# A minibinder for a phosphatase surface of acids and hydrocarbon

How do you cover a surface where carboxylates sit beside greasy side chains? The acids want water or a polar partner, while their nonpolar neighbours favor burial. That was the problem posed by this largely helical site on an actinomycete protein with a phosphotyrosine protein phosphatase I domain.

Here is the target: MHVLFVCTGNVCRSPTAERLAVAYAEELGITDLTAESAGTRAAVGRPMEPTAAQVLEGLGGDPSDFTARMLTADLAADADLVLTMTERQREKVLALAPEQLKKTFTLREAARLAEAADAKSVADLAAARPRHKADDTPEDVPDPMGQDEDTFLTIGSEIADLLGVVARSVRL

And here is the 75-residue starting binder: QFESFDAAADAFLERLEEKYARRIEEWRKRRRDDGGPLTDEERREYFFYRILRRARRRNRLARFFIFLAFLRRRQ

A model of the two together, with the target as the first chain:
């Protein structure tokens, strides 16, 4: 299983998700899970934002040796699952790579579908989407950039929680 | 297995609240993150407390890893 996480800058949200997925897989002895991240308007070559990196360390992930990269169609095609932080980012993935529709979800949508349908695979998530439509609540993980440290803590903790929910679907 | 770690995480959180009860209260009354009277180690412990307190009980993996990360950092 290869997972691609996507946000805008690739310095806060998607690197947090990438590095938590790697840390959790390593601790659980899962050797066939890999993760990457990319940005729709990435700060290419930059390390993680310092506050996001602190929060990631506190959540058990490792921010070292991370560098931001731009999303490409090949990155989306090579992944088994694409998880974006916002609906707009999902739209940008699909504009770039429309054939990846059935494996591209927001993180919040994937978590909701995993719980509602007891999904066991990426195919189960895709099949569940038309039967488990969201209410009017936005399915975005907000951008913490420019906000205080408490916002970074809240967003990082939410990403960890949503990953835990999705992991039941893609791990079994 | 994770049920026992959830209980340990809750007990650990209660211990940190008790250990820092007066200092946490003084910090909150200032309504700013200005580096106050806490030592660097106390600041790191308070940081992990804020992370652990936010972790959802249903996400036992995250709670477990926060707990281990804190123990590793204490050395």

Every structure and outcome here is a model's prediction, untested by experiment. At each step, a script mutated the best binder so far, which I'll call the reference. Mutations always refer to the binder.

## Arginines facing the acids

We began with R73I, after which the binder showed a predicted loss in affinity. On its third helix, R73 had lain against target E57 and formed a salt bridge with it. Isoleucine cannot pair with a carboxylate, which may explain the loss, but the variant had no reliable pose to inspect. R73 stayed.

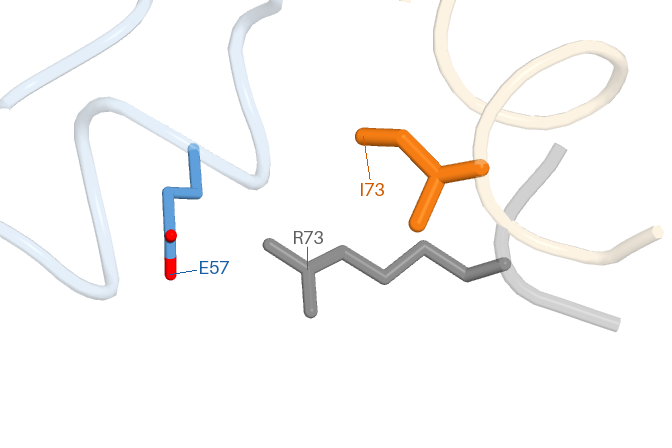
R73I beside target E57, with the old side chain gray, the new one orange and target residues blue. Only one of the repeated predictions is pictured each time, with dashes for its possible hydrogen bonds; some don't hold up in repeat predictions, and the text doesn't count them.

The R50L variant was expected to bind more weakly than the reference. From the second helix, R50 had bridged to target E149 and D150 while resting on L153. Again, the model could not place the variant with confidence. Presumably hydrocarbon alone was a poor match for those acids, and R50 remained.

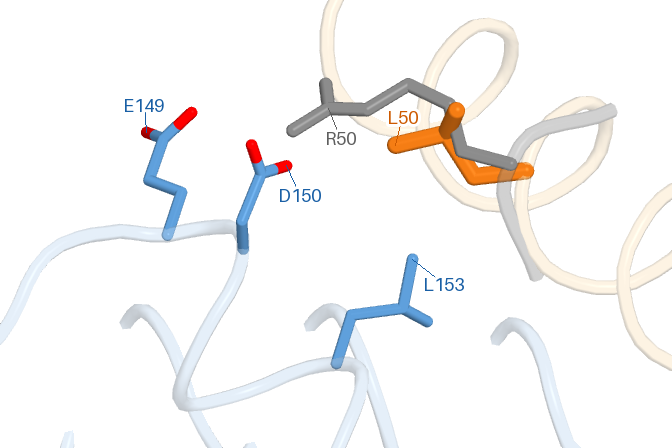
R50L with target E149, D150 and L153.

In silico, R58L raised affinity. This loop arginine had formed salt bridges with target E115 and D161, whereas leucine packed against S157 and D161. Next door, binder N59 traded its hydrogen bond to the target's A160 backbone for bonds to D161 and contact with G164. The loop may have seated better, despite contacts lost by binder I51 and R56. This became the reference.

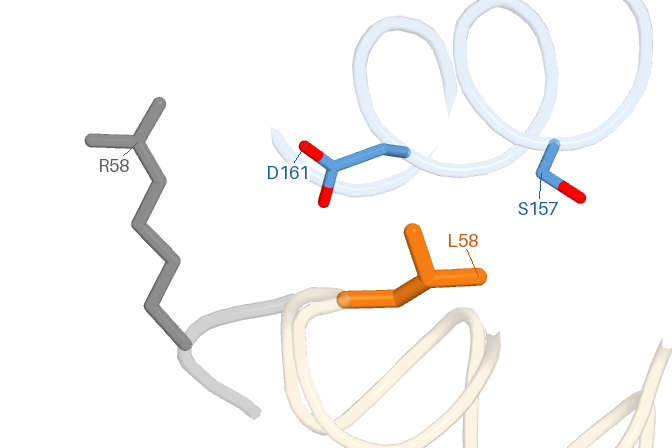
R58L near target S157 and D161, with the old binder laid onto the new pose.

## The helices and their packing

For F47I+F65M, the computed verdict on binding was favorable. On the second helix, I47 kept the phenylalanine's contacts with target Q54 and V55 but released E149 and L153. On the third, M65 kept target Y24 and E27 and exchanged L28 for A23. Binder I51 also regained target L59. Perhaps slimmer side chains let the helices settle, though neither mutation could be credited alone. Both were kept.

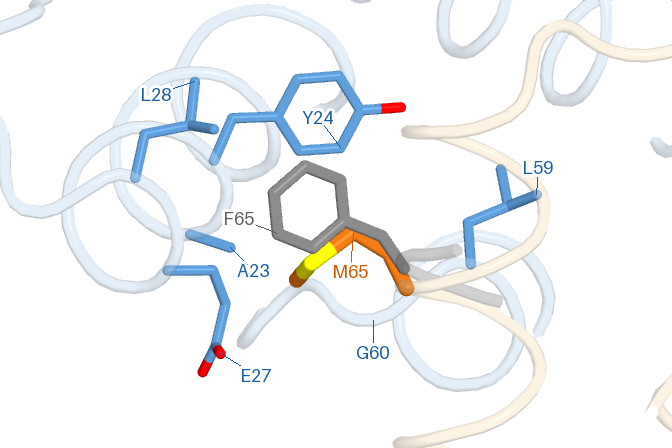
F65M among target A23, Y24, E27 and L28.

After W27I, the binder showed a modelled gain in affinity. Neither side chain at this first-helix position touched the target steadily, so the effect was probably indirect. Binder A69 gained contact with target G58, and binder R72 swapped a salt bridge to target E27 for a hydrogen bond to the G60 backbone. We carried I27 forward.

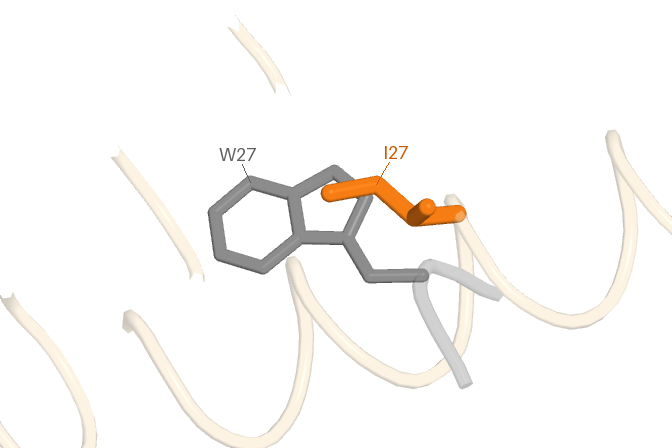
W27I with the old binder laid onto the new pose and no target residue close enough to draw.

One would have expected the M65Y variant to bind far more weakly. Methionine had touched target A23, Y24 and E27, but tyrosine held only Y24. Binder N59 and A62 also lost their packing against the target. Since phenylalanine had occupied this spot earlier, the added hydroxyl may have mattered as much as the rigid ring. M65 stayed.

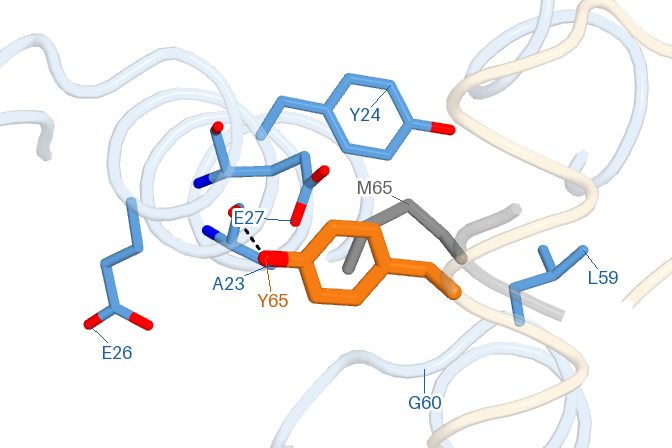
M65Y with target A23, Y24 and E27.

## The loop and the face around target D150

In silico, S4E+N59S lowered affinity. Position 4, on the first helix, had no lasting target contact before or after. In the loop, serine kept the backbone hydrogen bond to target D161 but lost asparagine's other bonding there and its contact with G164. That made the shorter side chain the likelier cause, although it was not tested alone. We dropped both.

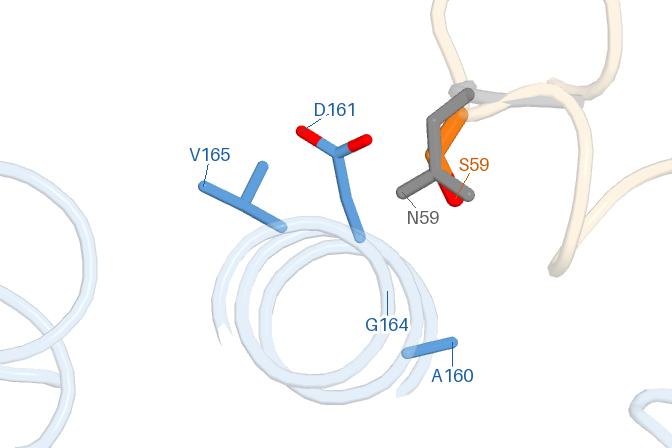
N59S near target D161 and G164.

The prediction for R54T was strongly unfavorable. Binder R54, on the second helix, had paired with target D150 and lain across L153. Threonine merely grazed target S157. It apparently lacked the reach to cover the leucine and present a polar tip beyond it. The reference stood.

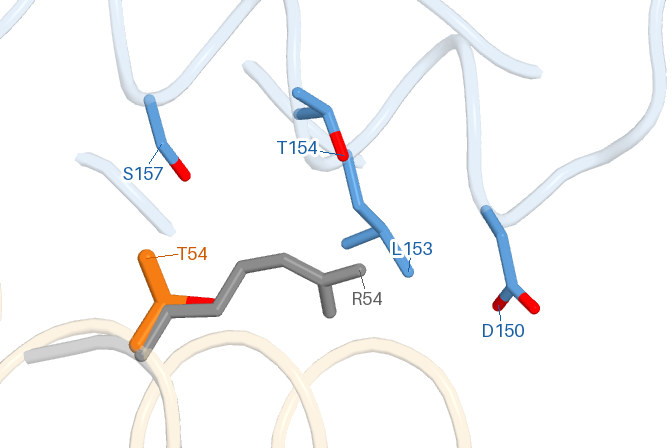
R54T with target D150, L153, T154 and S157.

After R43L, predicted affinity fell sharply. Earlier along that helix, R43 had only brushed target Q54 and E149. Leucine actually packed against Q54, and binder M65 gained contact with target G60. Those contacts did not explain the loss, though a polar group near E149 may have been useful. We kept R43.

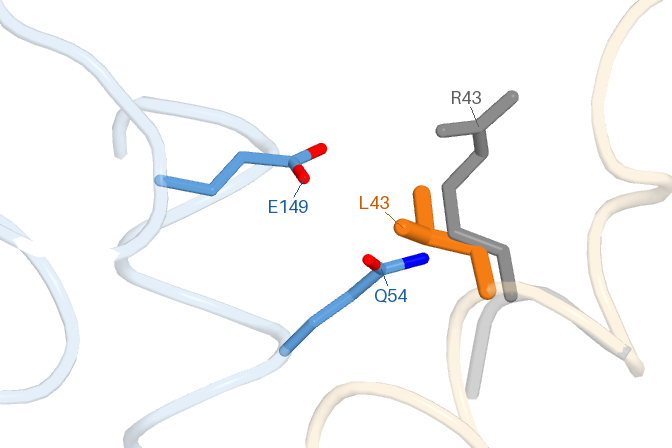
R43L beside target Q54 and E149.

The A62L variant was expected to bind much less tightly. Binder A62, early in the third helix, had sat against target A160, and the variant gave no trustworthy pose. Where alanine meets alanine, the backbones approach closely, so I would infer that leucine had no room. A62 stayed.

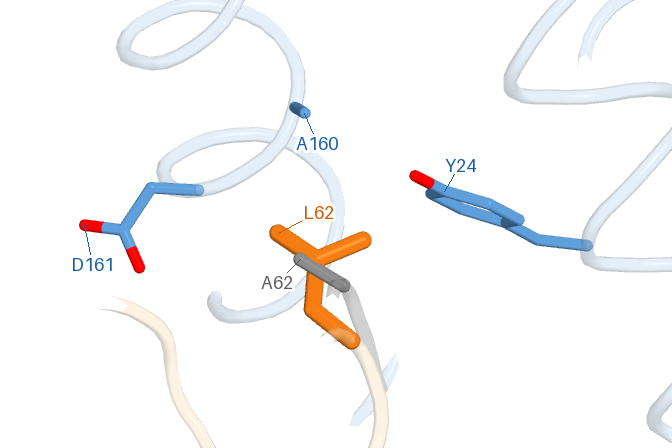
A62L near target Y24, A160 and D161.

In silico, R50K+N59D strengthened binding. Lysine preserved the salt bridges to target E149 and D150 and the contact with L153. In the loop, aspartate kept the backbone hydrogen bond to target D161, packed against D161, G164 and V165, and formed a salt bridge with R168.

That new charge pair was a plausible source of the gain, but the mutations were not separated. Meanwhile, binder R60 came against target R168 despite their like charges, and binder R54 lost its salt bridge to D150. This became the reference.

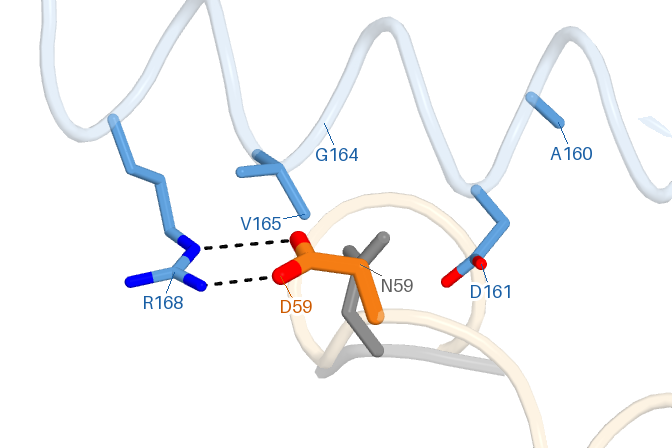
N59D with target D161, G164, V165 and R168.

For I47L+R54L, the computed call was decidedly unfavorable. I47 had touched target Q54, V55 and E149, while L47 kept only Q54. Binder L54 still covered target L153 but lost arginine's hydrogen bonds to T154 and the D150 backbone. Binder I51 also slipped off target V55 and L59. Either mutation could have been responsible, and we kept neither.

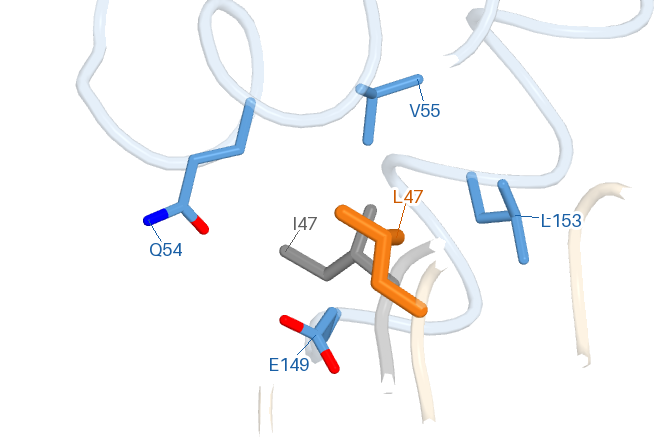
I47L among target Q54, V55, E149 and L153.

## The rim and the supporting helices

After R43H+R60K, modelled affinity was about level with the reference. R43 had by then formed a salt bridge with target E149, and histidine instead hydrogen-bonded to E149 and Q54. On the third helix, K60 kept the like-charge contact with target R168. Set beside R43L, this suggested that polarity at binder position 43 mattered more than arginine itself. The reference was unchanged.

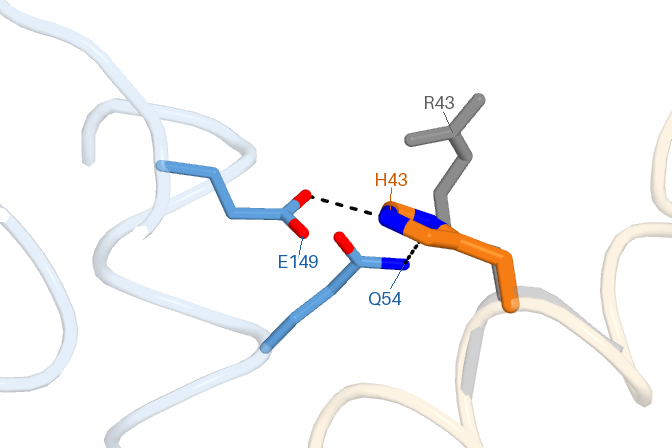
R43H beside target Q54 and E149.

One would have expected the M65V variant to bind about as tightly. Valine retained target Y24 and E27 but no longer reached A23. Elsewhere, binder A69 met target G60, and binder R73 hydrogen-bonded to the target's E57 backbone, perhaps compensating. A smaller nonpolar residue seemed tolerable, but M65 stayed.

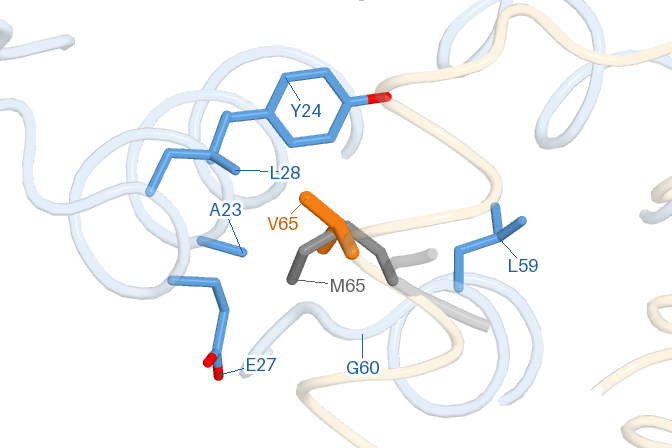
M65V with target A23, Y24 and E27.

In silico, F48M+L71V weakened binding. On the second helix, methionine lay against target G58, as phenylalanine had. Position 71, on the third, had no steady target contact in either form. Binder I51, however, lost target V55 and L59, hinting at a packing shift that I could not assign to either mutation. Both were discarded.

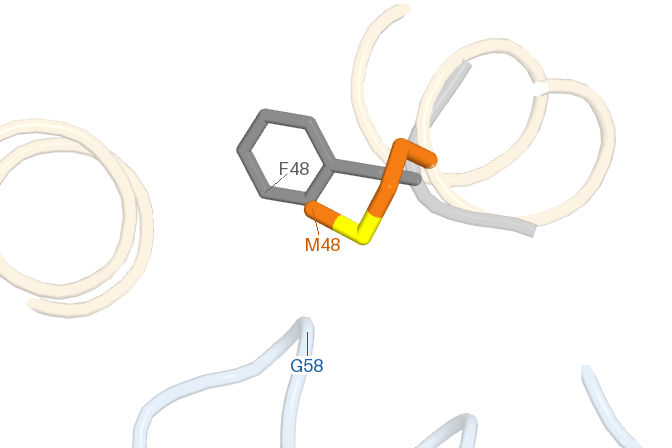
F48M against target G58.

The computed call on E14D was neutral. Neither acid at this first-helix position engaged the target steadily, and shortening the side chain preserved its charge, which probably explained the indifference. We retained E14.

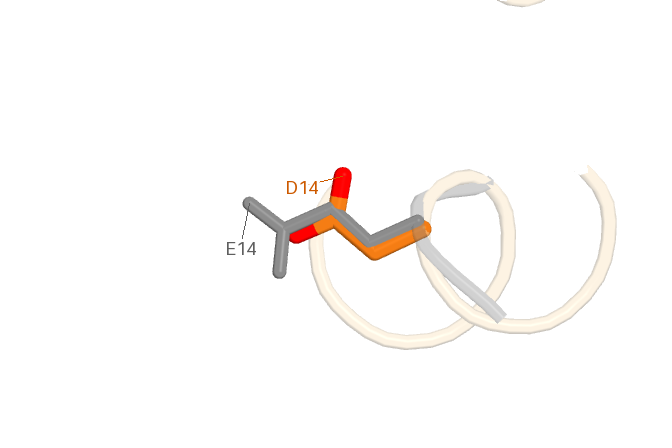
E14D, with no target residue near enough to be drawn.

## What this target wants

The best design carried W27I, F47I, R50K, R58L, N59D and F65M. It had a confidently modelled interface and was predicted to bind far better than the start.

Its sequence was: QFESFDAAADAFLERLEEKYARRIEEIRKRRRDDGGPLTDEERREYIFYKILRRARRLDRLARFMIFLAFLRRRQ

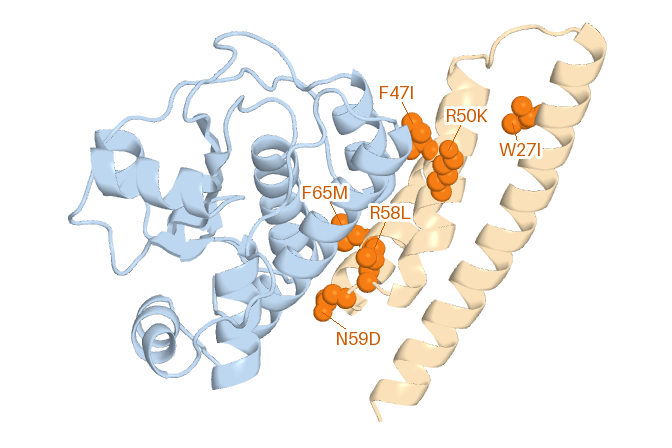
The final complex, with the target pale blue, the binder pale orange and side chains that differ from the start as orange spheres.

The predictions favored long, polar side chains facing target E149, D150 and T154: lysine or arginine at binder position 50, arginine at 54, and arginine or perhaps histidine at 43. Beside them, binder I47, F48 and I51 covered the target's stretch from Q54 to L59.

In the binder's loop, they favored leucine at 58 and, alongside K50, aspartate at 59 facing target R168. On its third helix, they favored alanine at 62, methionine or valine at 65 against target Y24 and E27, and arginine over isoleucine at 73.

The choices predicted to hurt included purely nonpolar replacements at binder positions 43 and 50, a short residue at 54, bulk at 62 and tyrosine at 65. Yet a salt bridge was not always worth keeping, as R58L suggested, and W27I indicated that a residue away from the target could still change the predicted fit.